Client: A tryptophan sits in a short helix at the site this nanobody addresses on a DUF59 domain-containing protein from a Candidatus Woesearchaeota archaeon.

The target is: MISKKELIEIFEDVIDPEINIDIWTMGLIYDYKIEKDRVWIKMTFTTPTCPFGPELIEEIKSKVLNKGLEFCDIDITFEPPWKPSEDLKEMLGIVD

The starting nanobody is: QVQLQESGGGLVQAGGSLRLSCAASGRTDDITMMAWFRQTPGKEREFVAAIMLSRGTTLYADSVKGRLTISRGNAKNTVSLQMNVLKPDDTAVYYCAAFGRTVGNSNTYWGQGTQVTVSS

How do they meet?

Consultant: The structures and binding effects I describe all come from computation, not experiment. Numbering runs sequentially along each chain, with no antibody scheme.

That tryptophan is the target's Trp24. The binder's Arg101, in CDR3, lies against it and hydrogen-bonds to its backbone and that of Ile29. The binder's Met33, Phe47 and Phe99 gather around the target's Met91, while in CDR2, Met52 and Leu59 rest on the target's Ile21 and Arg55 pairs with its Asp13. Each candidate is compared with the working design, the best so far.

Client: What does T32S/V103E/G104S/S106Q do, across CDR1 and CDR3?

Consultant: Predicted affinity is essentially unchanged. Ser32 hydrogen-bonds to the target's Thr25, and Glu103 forms a salt bridge with its Lys4. However, position 104 loses its backbone bonds to the target's Gly27 and Lys83, and Gln106 only grazes the surface. Gains and losses may cancel, and the starting sequence stays.

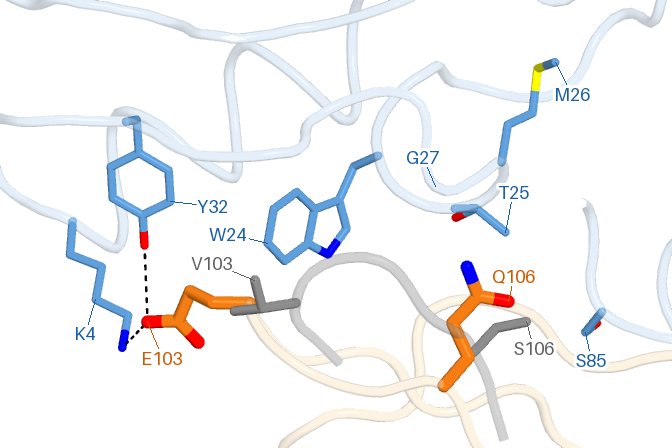
V103E and S106Q near the target's Lys4, Tyr32 and Ser85, with old side chains gray, new ones orange and target residues blue. Throughout, dashed lines are the polar contacts of just the one model drawn; the text goes by what most predictions agree on, which may be fewer bonds.

Client: And R101L, in CDR3?

Consultant: It scores level with the working design and is not kept. Leucine gives up arginine's hydrogen bonds to the target's Trp24 and Ile29, but settles against its Met26 and Leu88. Hydrophobic contact apparently compensates, so a positive charge seems dispensable here.

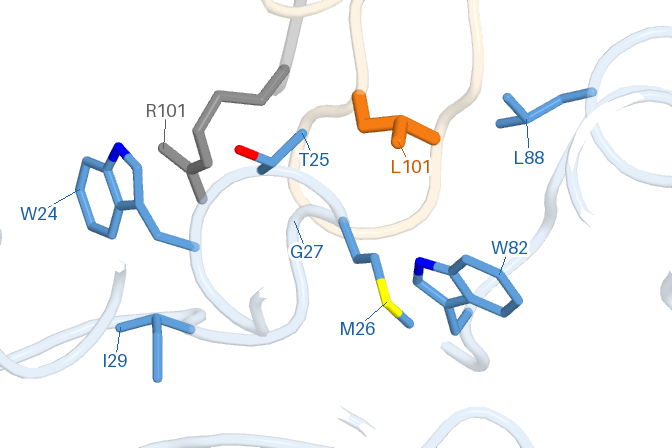
R101L with the target's Trp24, Met26, Ile29 and Leu88.

Client: How about A35E/G104N/S106N/T108L, in CDR1 and CDR3?

Consultant: Predicted affinity decreases sharply, and no reliable binding mode emerges. Glu35 would put a charge near the target's hydrophobic Met91, and Leu108 cannot make threonine's hydrogen bond to its Ser85. Either could hurt, as could the asparagines, but their effects cannot be separated.

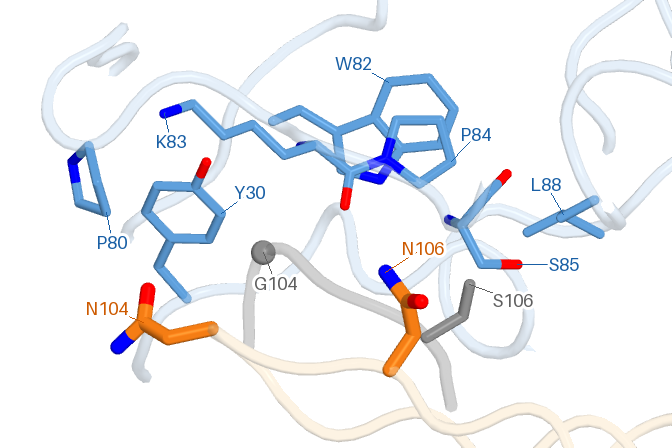
G104N and S106N near the target's Trp82, Lys83 and Ser85.

Client: What happens with R101D?

Consultant: This scores far below the working design, with no dependable placement on the target. Since leucine is tolerated, losing the positive charge is unlikely to be the whole reason. Aspartate is short and probably repelled by the target's backbone carbonyls around Trp24 and Ile29, while offering little hydrophobic surface.

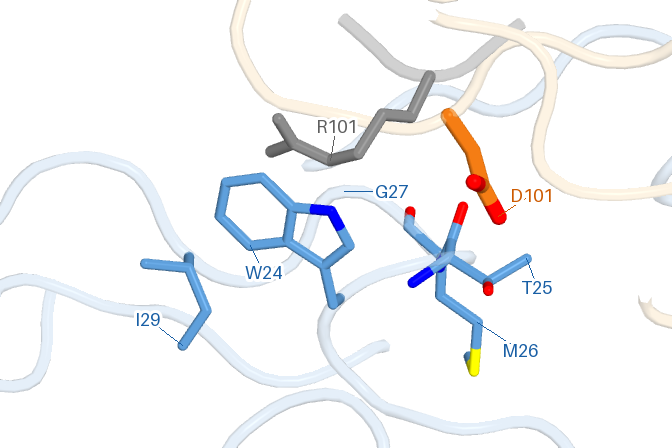
R101D beside the target's Trp24, Thr25 and Ile29.

Client: Take M33I/R55M/F99S/T108H, touching all three CDRs.

Consultant: There is a large decrease in predicted affinity, and the complex becomes uncertain. The candidate removes Arg55's salt bridge to the target's Asp13, and alters both Met33 and Phe99, which cover its Met91. With Thr108 also replaced, no single mutation can be blamed.

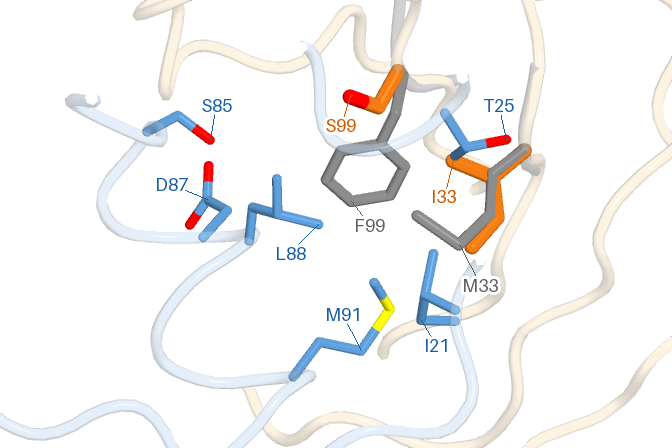
M33I and F99S near the target's Thr25, Leu88 and Met91.

Client: What about M52Y/S54H/G104Y/N105D, in CDR2 and CDR3?

Consultant: It scores well below the working design, by a wide margin, and finds no convincing fit. Tyr52 adds bulk by the target's Ile21, and Tyr104 replaces a glycine whose backbone bonds to the target's Gly27 and Lys83. Crowding is plausible, but the group says little about any one member.

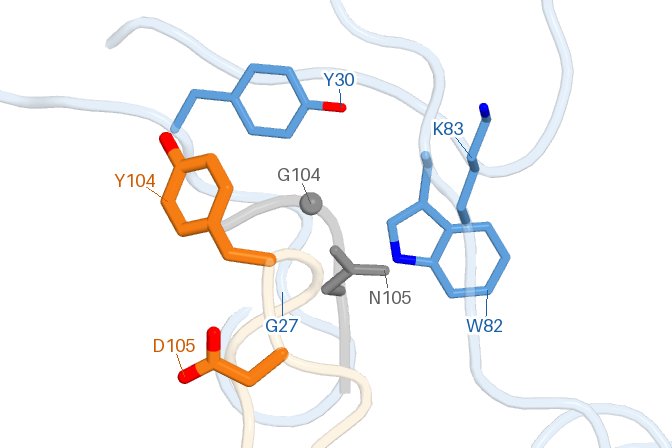
G104Y and N105D near the target's Gly27, Trp82 and Lys83.

Client: And N105D alone?

Consultant: Predicted affinity increases, and this becomes the working design. Asn105 only brushes the target, and aspartate makes no lasting contact. Elsewhere, the binder's Gly104 loses its backbone bonds, its Thr32 bonds to the target's Thr25 backbone, and framework Phe37 and Phe47 reach the target's Asp87 and Glu90. The effect may be indirect, through how CDR3 sits.

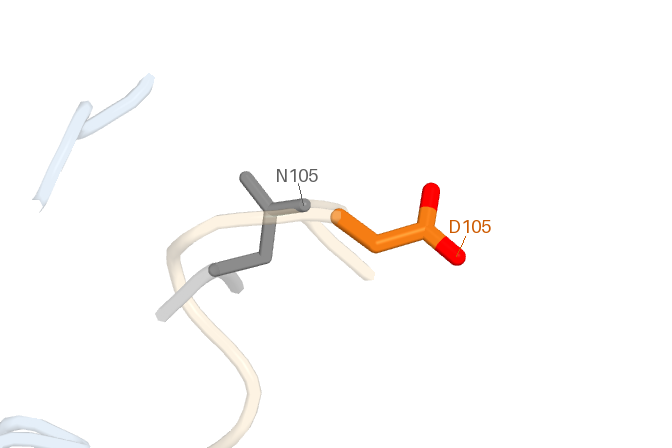
N105D, with no target residue near enough to draw.

Client: How does S54F/R101K/S106R/T108P fare, in CDR2 and CDR3?

Consultant: Predicted affinity decreases steeply, leaving no trustworthy complex. Lysine may not reproduce Arg101's bonds to the target's Trp24 and Ile29, and proline could distort CDR3. Two serines at the rim also become bulky. These remain suspicions, since all arrive together.

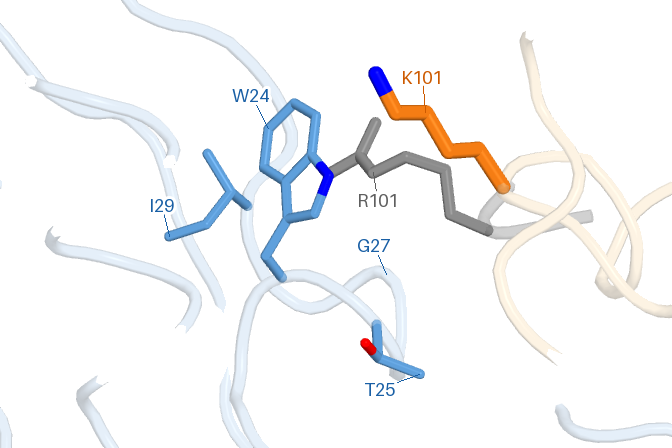
R101K with the target's Trp24, Gly27 and Ile29.

Client: What does M33N do in CDR1?

Consultant: The candidate scores far below the working design and has no credible docked position. Met33 lies against the target's Thr25 and Met91. A shorter, polar asparagine probably cannot fill that space, and burying its amide would be costly.

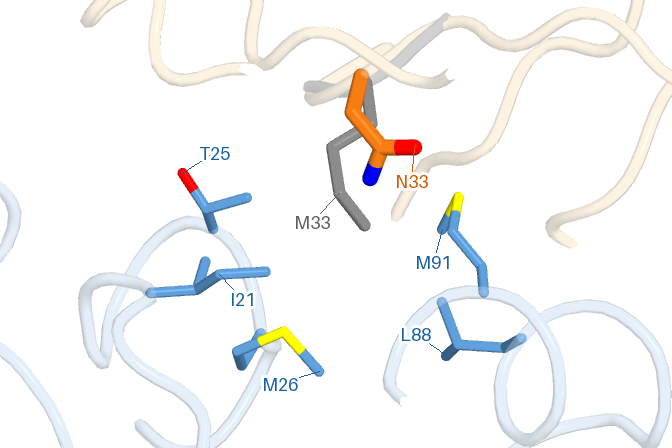
M33N among the target's Ile21, Thr25 and Met91.

Client: And M52A, in CDR2?

Consultant: Predicted affinity increases greatly, so Ala52 joins Asp105 in the working design. Methionine contacts the target's Ile21 and Thr25, whereas alanine hardly reaches Thr25. Yet the binder's Met33 now meets the target's Met26, and Arg55 gains contact with its Glu12 and the backbone of Glu9. Removing bulk may let the neighbors seat better.

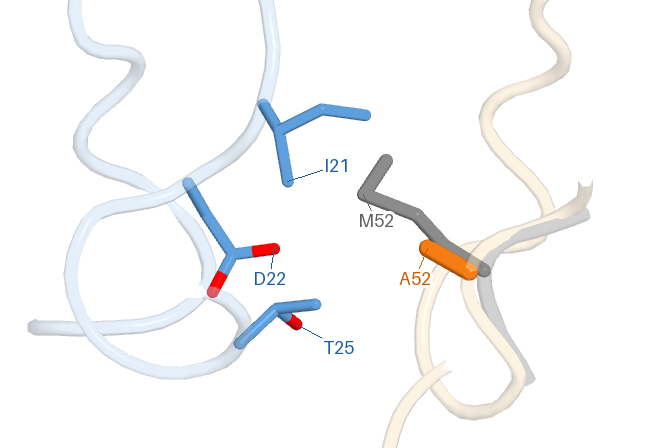
M52A beside the target's Ile21, Asp22 and Thr25.

Client: What about N107T, in CDR3?

Consultant: It brings a large decrease in predicted affinity. Neither residue holds a contact with the target, so there is no direct explanation. Further off, the binder's Met33 leaves the target's Met26, Ser54 loses a hydrogen bond to Glu12, and Leu59 leaves Met91, although other contacts form.

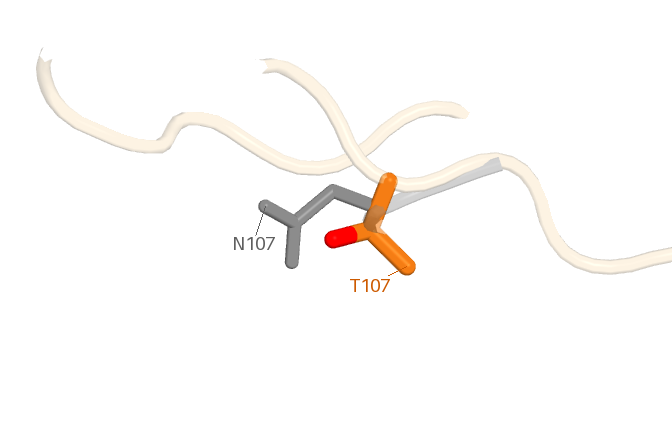
N107T, with no target residue within drawing range.

Client: How does T32S do by itself?

Consultant: Predicted affinity holds steady, and Thr32 stays. Serine, like threonine, touches the target's Thr25 and hydrogen-bonds to its backbone. The methyl group seems to add little.

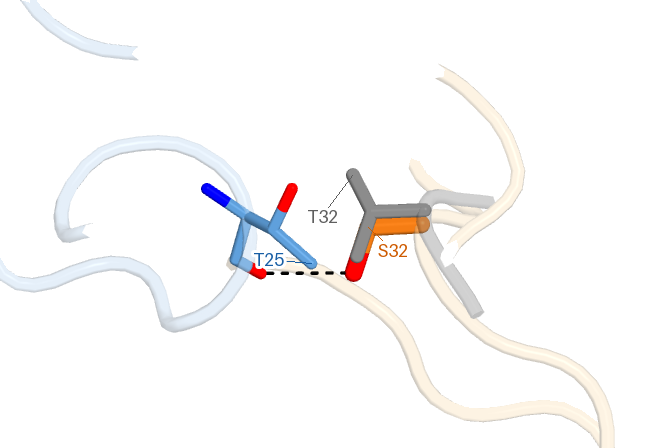
T32S next to the target's Thr25.

Client: And G100S, in CDR3?

Consultant: This scores below the working design. Neither glycine nor serine engages the target steadily, but the binder's Arg55 loses a salt bridge to the target's Glu12, and its Met33 and Val103 lose contact with the target's Met26 and Trp82. Serine may alter the loop's shape, though the contacts leave that open.

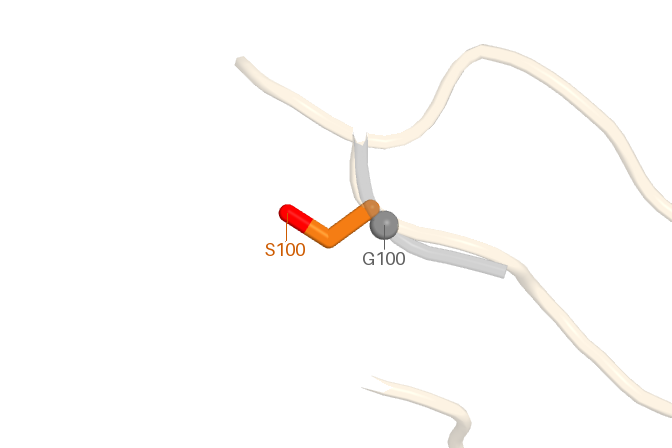
G100S, shown without target residues because none is close.

Client: What follows from F99K, also in CDR3?

Consultant: Predicted affinity decreases substantially. Phenylalanine covers the target's Leu88 and Met91, while lysine retains only Leu88. A flexible, charged chain is probably a poor substitute for a broad ring on this hydrophobic patch.

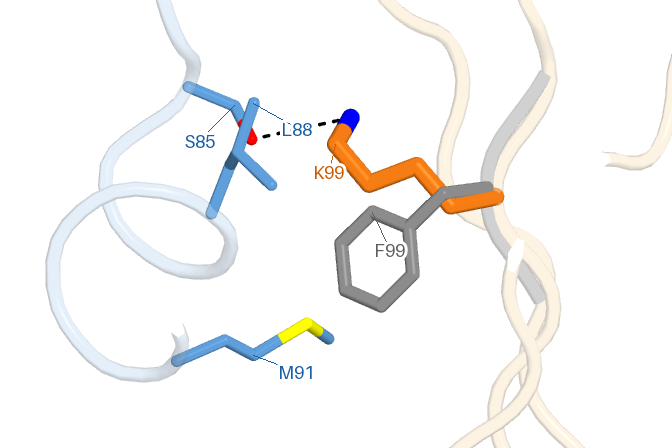
F99K with the target's Ser85, Leu88 and Met91.

Client: Suppose we go back with D105N?

Consultant: That scores far below the working design. The binder's Gly104 regains its backbone bond to the target's Lys83, but Val103 moves from the target's Trp82 and Pro84 to Tyr30. Position 105 itself is scarcely in contact either way. Aspartate is thus favored with either methionine or alanine at 52, and a restored hydrogen bond guarantees nothing.

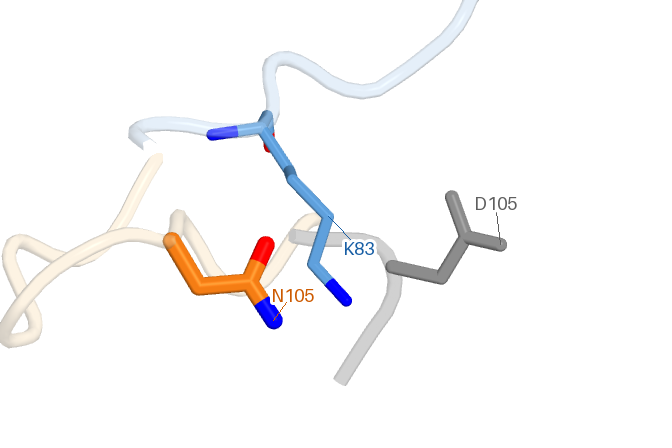
D105N near the target's Lys83.

Client: What about T57N/L59I/G100S/N107T, in CDR2 and CDR3?

Consultant: Predicted affinity increases, and all four mutations enter the working design. The binder shifts on the target. Position 57 trades contact with the target's Ile21 for a hydrogen bond to its Asn20 backbone. Ile59 keeps Ile21 and exchanges Met91 for Leu92. Thr107's backbone bonds to the target's Asp87, while Ser100 still has no stable contact.

G100S and N107T each decrease predicted affinity alone, so their effects may depend on context, or the CDR2 pair may outweigh them. No one mutation can take the credit.

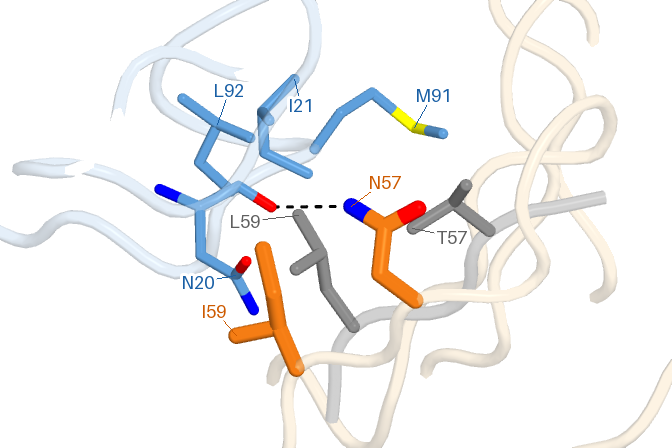
T57N and L59I with the target's Asn20, Ile21, Met91 and Leu92.

Client: And A35V, in CDR1?

Consultant: Here predicted affinity decreases. Both residues touch the target's Met91, but with valine the binder's Met33 and Phe47 move from the target's Leu92 to Met91, and Thr32 loses its packing on Thr25. The added bulk seems to disturb an already snug fit.

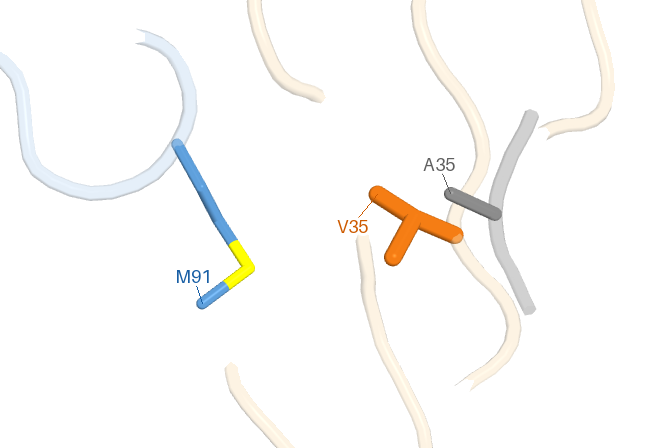
A35V against the target's Met91.

Client: What does S54R do in CDR2?

Consultant: It scores about even with the working design, so serine stays. Ser54 touches the target's Glu12, while arginine adds salt bridges to its Glu9 and Asp13 and a bond to the Glu9 backbone. The cost of immobilizing a long side chain and stripping away water may offset those gains.

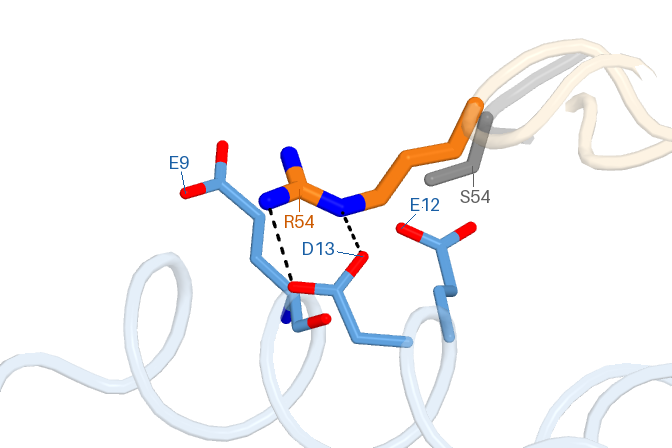
S54R with the target's Glu9, Glu12 and Asp13.

Client: And V103I, in CDR3?

Consultant: There is no appreciable change in predicted affinity, and valine remains. Isoleucine keeps the contacts with the target's Trp24 and Tyr32 and adds Ile29 and Tyr30. This patch appears to accept extra bulk without rewarding it.

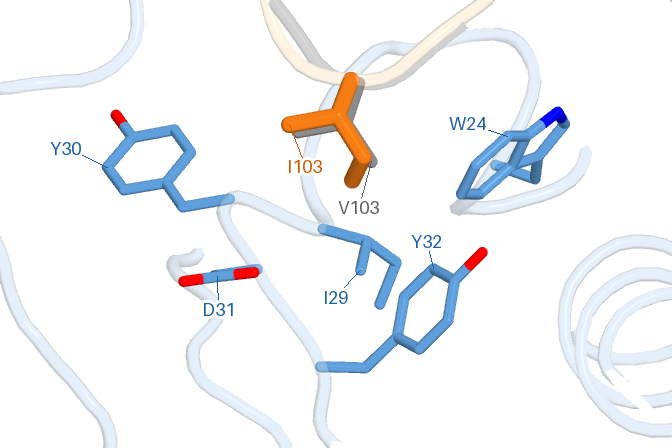
V103I among the target's Trp24, Ile29, Tyr30 and Tyr32.

Client: Which design comes out best overall?

Consultant: The one carrying M52A/T57N/L59I/G100S/N105D/N107T. It scores far above the start, and its interface is predicted with confidence.

Its sequence is: QVQLQESGGGLVQAGGSLRLSCAASGRTDDITMMAWFRQTPGKEREFVAAIALSRGNTIYADSVKGRLTISRGNAKNTVSLQMNVLKPDDTAVYYCAAFSRTVGDSTTYWGQGTQVTVSS

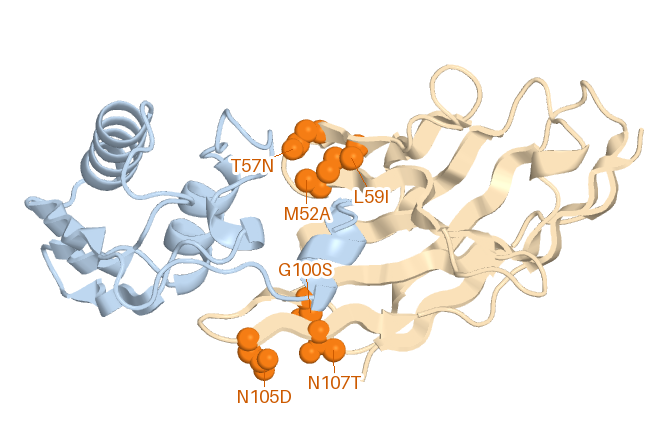
The whole final complex, with the target pale blue, the binder pale orange and side chains that differ from the start as orange spheres.

Client: So what does this target want from a binder?

Consultant: The predictions favor hydrophobic cover over the target's Ile21, Thr25, Leu88, Met91 and Leu92. The binder's Met33 and Phe99 supply much of it, joined by Phe47 and Ile59. Small residues are preferred beside them, with alanine at both 35 and 52. Near the target's Trp24, binder position 101 accepts arginine or leucine, and 103 valine or isoleucine.

Polar contacts surround this core in the final model. The binder's Arg55 pairs with the target's Asp13 and its Arg45 with Glu90. Its Asn57 bonds to the target's Asn20 backbone, and Ser106 and Thr107 bond to Asp87, though none of these is tested alone in that setting. Position 32 takes threonine or serine, and aspartate is favored at 105 despite making almost no contact.

The predictions argue against asparagine at 33, lysine at 99, aspartate at 101, extra bulk at 35, and G100S or N107T without the accompanying mutations. They favor a well-seated hydrophobic core over simply adding salt bridges at the rim.